The target was the bacterial putative metal-dependent hydrolase DJ90_1065.

Target sequence: MDYRYPIGKFEFTGKISTAQREQWIREIETLPARMRQAVEGLSEDQLNLPYREGGWTLRQVVHHVADSHINAYTRFKLALTEDNPTIRPYFEDRWAELPDSMADIGVSLALLEALHQRWVILLKALSEADYERTFQHPESGTTTSLAYNLGTYAWHGNHHLAHITSLRTRLVL

Starting minibinder sequence: RMSEEEKLKILEEMLKELERLFREKKYNEFVRLAERYLEIAPEVSEEAYNKYKQRISEIFRKNR

Folding the sequences together gives this model.
Amino acid sequence: MDYRYPIGKFEFTGKISTAQREQWIREIETLPARMRQAVEGLSEDQLNLPYREGGWTLRQVVHHVADSHINAYTRFKLALTEDNPTIRPYFEDRWAELPDSMADIGVSLALLEALHQRWVILLKALSEADYERTFQHPESGTTTSLAYNLGTYAWHGNHHLAHITSLRTRLVL
Amino acid sequence: RMSEEEKLKILEEMLKELERLFREKKYNEFVRLAERYLEIAPEVSEEAYNKYKQRISEIFRKNR
Repeated sequence: MDYRYPIGKFEFTGKISTAQREQWIREIETLPARMRQAVEGLSEDQLNLPYREGGWTLRQVVHHVADSHINAYTRFKLALTEDNPTIRPYFEDRWAELPDSMADIGVSLALLEALHQRWVILLKALSEADYERTFQHPESGTTTSLAYNLGTYAWHGNHHLAHITSLRTRLVL
Repeated sequence: RMSEEEKLKILEEMLKELERLFREKKYNEFVRLAERYLEIAPEVSEEAYNKYKQRISEIFRKNR
């Protein structure tokens, strides 16, 4: 069993339909509530357990989702307001070691709720042409459409949710 | 070849070690040992599985 990728890696080929985008928007819309449910009842010490040996703690996972989705939300706005902008990557491993990643998860759960409310308002208002807009990742050289990035972050939320729920199942938490 | 009684003794020692690892905040080792316990316990008895749940609940209560 691959504890790093409990739901596999994001992969999508072919045309990204309106129906597919609507499904991904719903996944993004519901993620904050699903994340809150996934950590419900965990003690502070349980949150300090790693989701796998050598992995982030459950606490770090929650804060990481907030950090990651702030960056993803920003990239949407950059691609909507600029022509194929080069986005700024960040060192997620280093961010996960900063002092605020050791804080009470309540702050990041609240942040995700507010961020995703604004994000979903934006996502539902975009035209098909808007979803064809792109950004460029400097390290990979990859040009990514907003439609594809939507799917990536629907998966990303589910991926980290599964890190939490998988550990709870495996350890009977 | 180990008897059920010997296996239960080993499982009890593993529970004591889990308590120590958690108390000492050795969380990576705790997760690894907990997974190993849960792989073994169903083959020995349902009681061994239930002891894990009871002991883990006590650990987390003491460390609130």

All structures and outcomes described here were computational predictions, and none was measured in the laboratory.

## Variant 1: R32K/E35K

After R32K/E35K, the binder was predicted to hold the target far more loosely than the starting design, which remained the baseline. Both positions lay in helix 2, where R32 had formed a salt bridge with target E53, and E35 another with target R170. The variant could not be placed reliably on the target. Reversing the charge opposite R170 plausibly introduced repulsion, although this comparison could not separate the two edits.

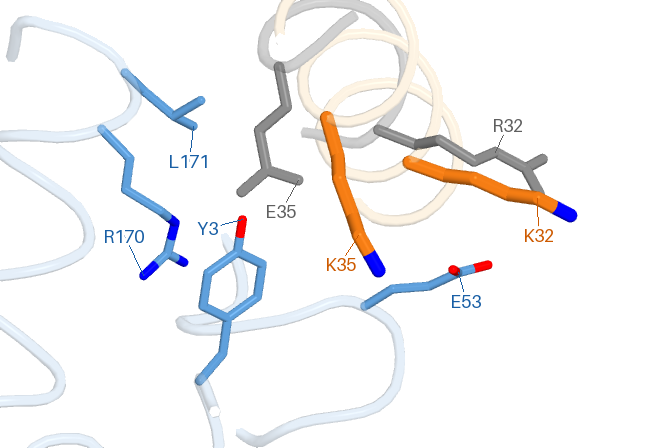
R32K/E35K near target Y3, E53, R170 and L171, with old side chains in gray, new ones in orange and target residues in blue. Dashes in these pictures mark polar contacts in a single prediction; some don't hold up in repeat predictions, and the text doesn't count them.

## Variant 2: F22L/Y49L

The F22L/Y49L variant was predicted to bind more strongly and became the baseline. In helix 1, F22 had rested against target D45 and L49, while binder Y49 in helix 3 had touched target V172. Neither new leucine kept a lasting contact with the target, so their contacts did not explain the gain. One or both smaller side chains may have let the helices settle more favorably.

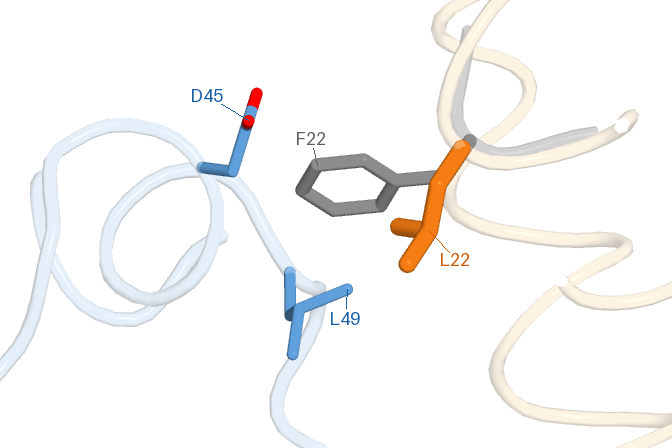
F22L beside target D45 and L49.

## Variant 3: L33V

In the prediction, L33V left the binder gripping the target more tightly, and it was carried forward with F22L/Y49L as the new baseline. Neither leucine nor valine at this helix 2 position made persistent contact with the target. The benefit was presumably indirect, perhaps because the shorter side chain adjusted how helix 2 sat against the rest of the binder.

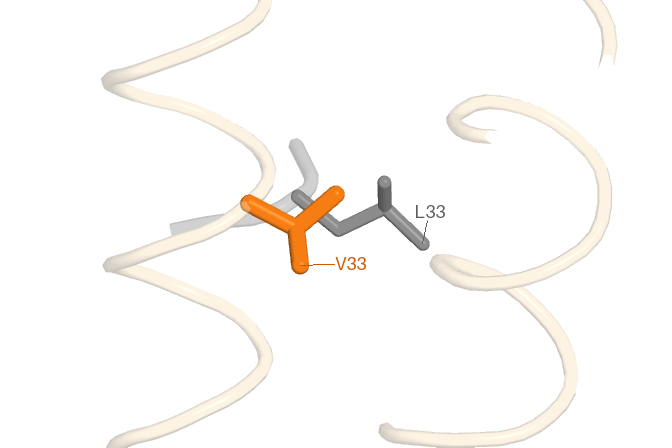
L33V, with no target residue close enough to be drawn.

## Variant 4: M14A

Modelled in complex with the target, the M14A variant appeared to be a weaker binder than the baseline and was discarded. This helix 1 position did not engage the target before or after the edit. Elsewhere, binder L22 gained contact with target D45, but binder F30 lost target L171 and binder E35 lost a hydrogen bond to the backbone of target E53. Removing most of the methionine may have loosened the fold supporting the interface.

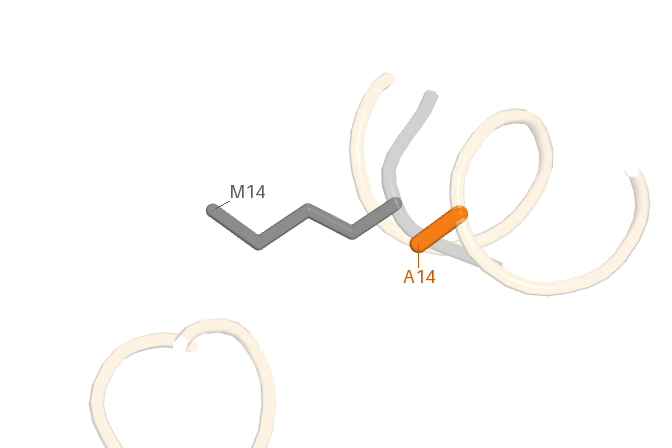
M14A, with no target residue near enough to show.

## Variant 5: L38A

After L38A, the binder's predicted hold on the target was far looser than the baseline's, and the edit was rejected. Leucine at this helix 2 position had packed against target R170, which alanine only grazed. Binder F30 also lost target L171, and new contacts elsewhere did not compensate. Arginine offers a hydrocarbon stretch below its charged tip, and alanine was probably too short to cover it.

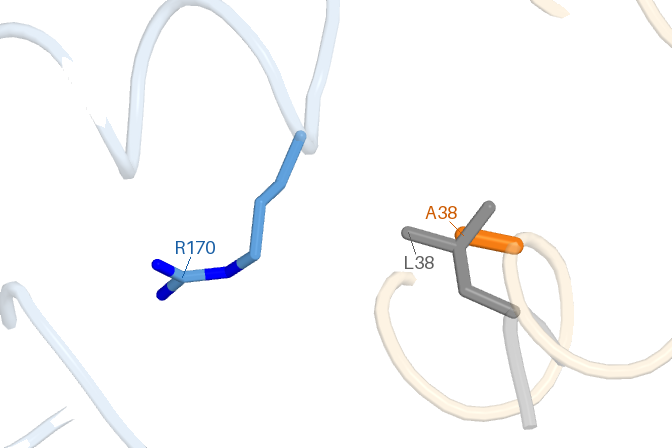
L38A next to target R170.

## Variant 6: R1S

The R1S variant was expected to bind about as strongly as the baseline, which stayed unchanged. The position lay in the loop at the binder's amino terminus, where neither arginine nor serine consistently reached the target. The long side chain and its positive charge therefore seemed to matter little.

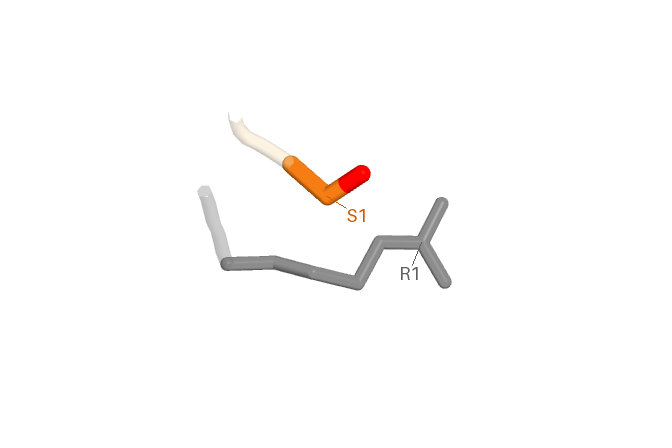
R1S, with no target residue in drawing range.

## Variant 7: I56L

By the computed comparison, I56L left the binder attached about as tightly as the baseline, and it was not adopted. In helix 3, leucine lay against target L171 and V172 just as isoleucine had. The two side chains share their size and nonpolar character, so this hydrophobic patch apparently tolerated a change in branching.

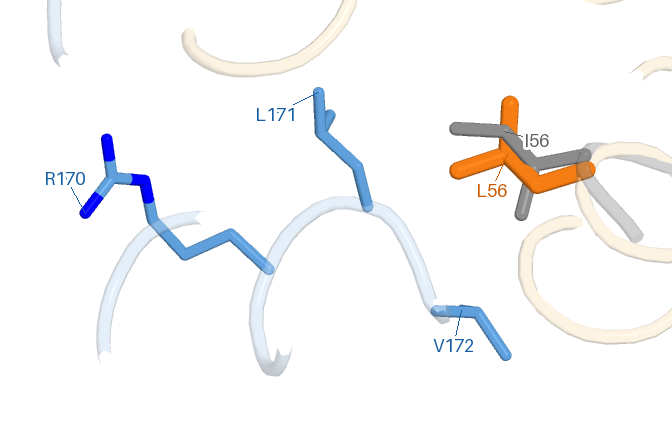
I56L with target R170, L171 and V172.

## Variant 8: L11I/E39D

In the modelled complex, the L11I/E39D variant seemed a weaker binder, and the baseline was retained. Neither position 11 in helix 1 nor position 39 in helix 2 had a stable target contact in either design. The interface nevertheless shifted: binder L38 gained target L171 and V172, while binder F30 lost target L171 and binder V31 lost target R52. Isoleucine and aspartate both favor helices less than the residues they replaced, so either could have disturbed the scaffold.

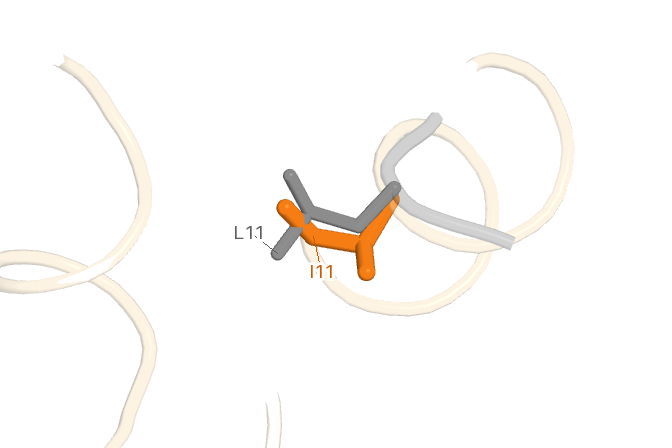
L11I, with the old binder laid onto the new pose and no target residue close enough to draw.

## Variant 9: Y27R

After Y27R, the binder was computed to hold the target more loosely than the baseline did, so the edit was dropped. Early in helix 2, the tyrosine had hydrogen-bonded to target D45 and packed against target D45, N48 and L49. Arginine retained only N48 and formed no salt bridge with D45, despite its complementary charge. The existing bridge from binder K25 to target D45 also disappeared. A flexible, charged side chain seemed a poor substitute for the ring's nonpolar surface.

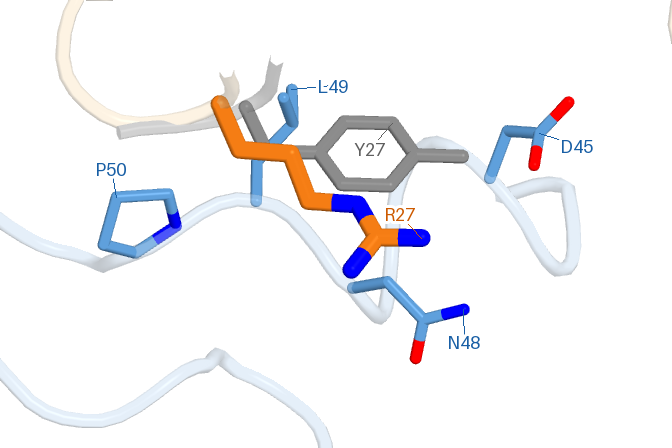
Y27R among target D45, N48, L49 and P50.

## Variant 10: F60M

The F60M variant was predicted to bind about as strongly as the baseline and was not carried forward. From helix 3, phenylalanine had reached target Q46, L49, L171 and L173, whereas methionine touched only L171 and L173. A flexible hydrophobic side chain covering those leucines appeared sufficient, which suggested that the aromatic ring was dispensable.

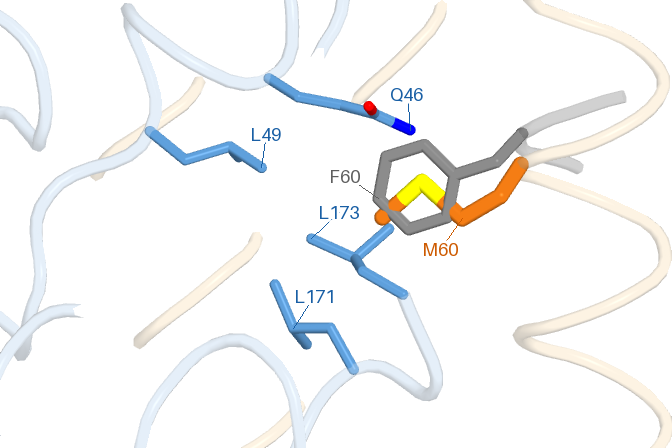
F60M with target Q46, L49, L171 and L173.

## Variant 11: N28L

According to the prediction, N28L left the binder bound far less tightly, and the baseline kept its asparagine. This helix 2 residue had made a hydrogen bond to the backbone of target G54. Leucine lay against target E53 instead. Although similar in size, its side chain cannot form hydrogen bonds, and the large penalty suggested that this stretch of target loop needed a polar partner.

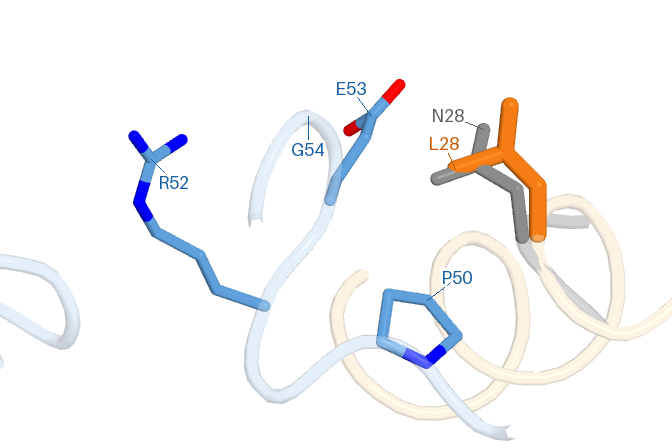
N28L beside target P50, R52, E53 and G54.

## Variant 12: K25S/L38Q

Modelled with the target, the K25S/L38Q variant looked like a weaker binder than the baseline, and neither edit was kept. Serine in the loop before helix 2 lost the salt bridge that K25 had made with target D45. Glutamine at binder position 38 merely brushed target R170 and V172, where leucine had packed against R170. Either loss could have contributed, though the result was consistent with the preference for leucine suggested by L38A.

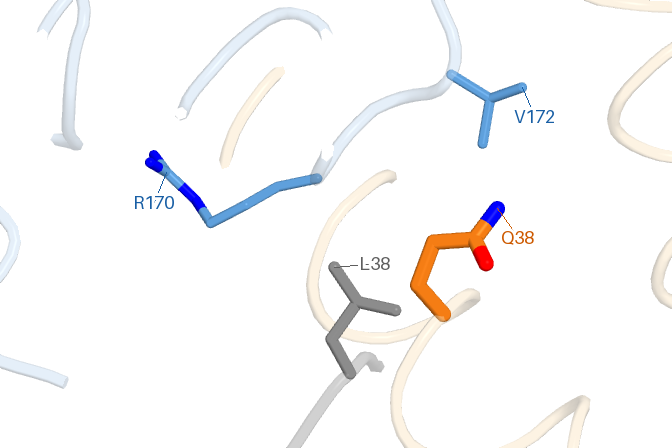
L38Q near target R170 and V172.

## Variant 13: I10A/P42R

After I10A/P42R, the binder was expected to hold the target more loosely, and the baseline stood. Position 10 in helix 1 and position 42 in helix 2 made no sustained target contact before or after. Among other shifts, binder F30 lost target L171 and binder E35 lost its bond to the backbone of target E53. Trimming the isoleucine or replacing the rigid proline may have altered the fold, but the contacts did not identify the cause.

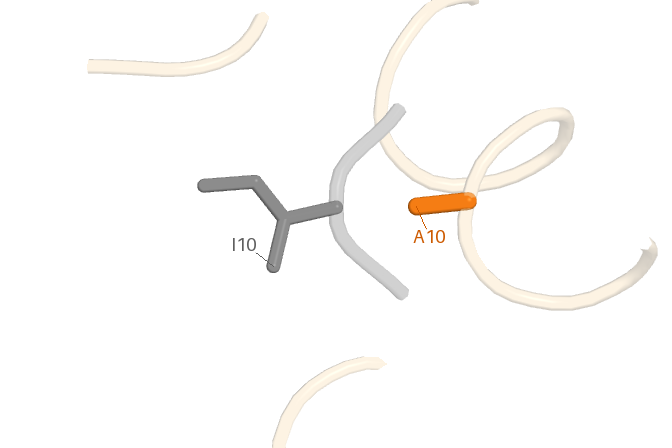
I10A, with no target residue close enough to appear.

## Variant 14: R32K

The R32K variant was predicted to bind less strongly than the baseline and was set aside. Lysine preserved the salt bridge from helix 2 to target E53 but lost arginine's packing against that residue. Positive charge alone thus seemed insufficient, perhaps because lysine lacks the broad, flat guanidinium group. The larger penalty for R32K/E35K suggested that E35K had done additional harm, although that variant was built on a different baseline.

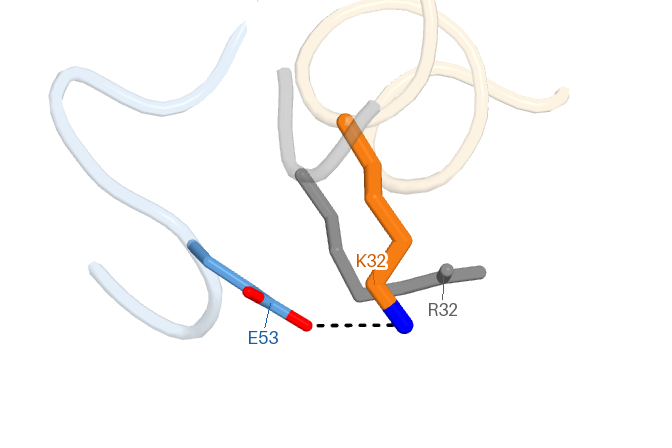
R32K opposite target E53.

## Variant 15: I56A

As computed, I56A left the binder holding the target less tightly than the baseline, and it was rejected. Isoleucine had connected helix 3 to target L171 and V172, whereas alanine maintained no target contact. Together with the neutral result for I56L, this suggested that the position needed enough hydrophobic bulk to reach the patch, with some freedom in shape.

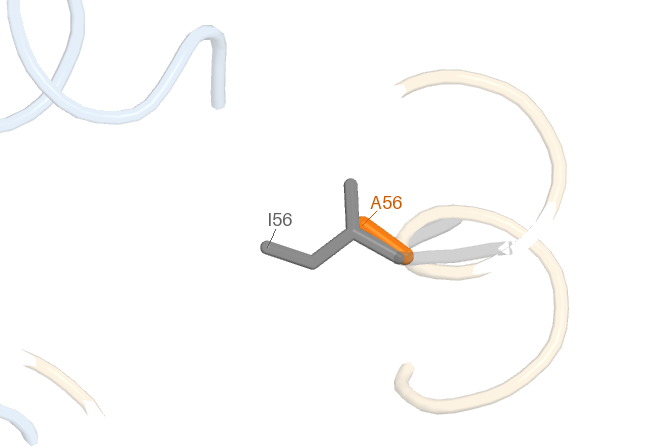
I56A, with the old binder laid onto the new pose and no target residue near enough to draw.

## Variant 16: Y27L

The Y27L variant, modelled in complex, seemed about equal to the baseline as a binder and did not replace it. Leucine in helix 2 gave up the hydrogen bond and packing with target D45 but still lay against target N48 and L49. Binder V31 also lost target L49, without evident cost. Since arginine at position 27 had failed to keep that target leucine and fared worse, nonpolar packing probably mattered more here than the tyrosine hydroxyl.

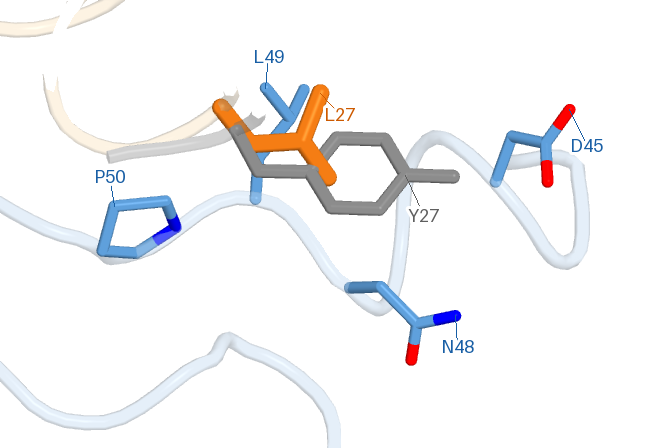
Y27L among target D45, N48, L49 and P50.

## Variant 17: I40L/P42R

After I40L/P42R, the binder had a looser predicted hold on the target than the baseline, and both edits were discarded. Neither helix 2 position engaged the target steadily in either design. Binder A34 and L38 gained contact with target L171 as binder F30 lost it, and binder E35 lost its hydrogen bond to the backbone of target E53, suggesting a shift of the helix. P42R had now appeared in two unfavorable variants, but never alone, so its role remained unresolved.

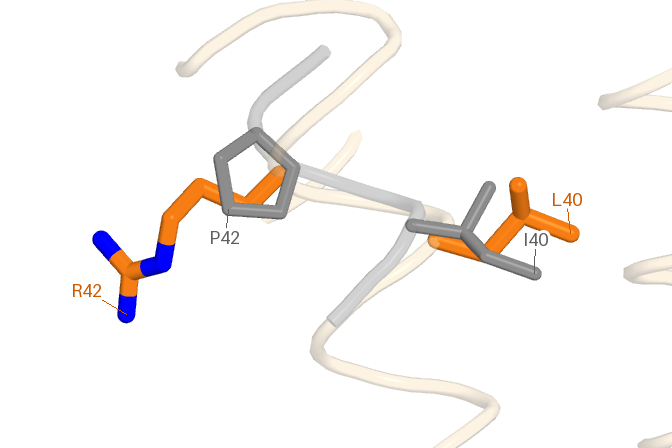
I40L/P42R, with the old binder laid onto the new pose and no target residue close enough to show.

## The final design and the target's preferences

The best design was variant 3, which carried F22L/L33V/Y49L. It had a confidently modelled interface and was predicted to bind far more strongly than the starting design.

Final sequence: RMSEEEKLKILEEMLKELERLLREKKYNEFVRVAERYLEIAPEVSEEALNKYKQRISEIFRKNR

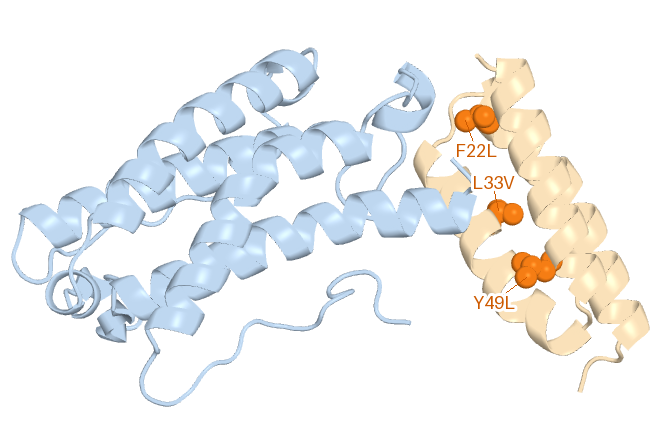
The whole final complex, with the target in pale blue, the binder in pale orange and the F22L/L33V/Y49L side chains as orange spheres.

The predictions favored an interface carried by binder helices 2 and 3. Its polar part called for a hydrogen-bonding asparagine at position 28 facing the backbone of target G54, and for arginine rather than lysine at position 32 facing target E53. Salt bridges from binder E35 to target R170 and from binder K25 to target D45 also appeared worth preserving, although neither position was edited alone.

The nonpolar part favored substantial side chains: leucine at binder position 38 against target R170, isoleucine or leucine at 56 against target L171 and V172, tyrosine or leucine at 27 against target N48 and L49, and phenylalanine or methionine at 60 against target L171 and L173. Binder F30, V31, Y52 and K53 also contacted the target but were never varied.

The predictions disfavored alanine at binder positions 14, 38 and 56, leucine at 28, arginine at 27 and, less certainly, a positive charge at 35. The gains came from smaller aliphatic residues with no lasting target contact, namely valine at 33 and the paired leucines at 22 and 49, although most other edits away from the interface were unfavorable. The favored binder therefore combined those particular scaffold residues with the original polar partners and bulky packing side chains of its binding face.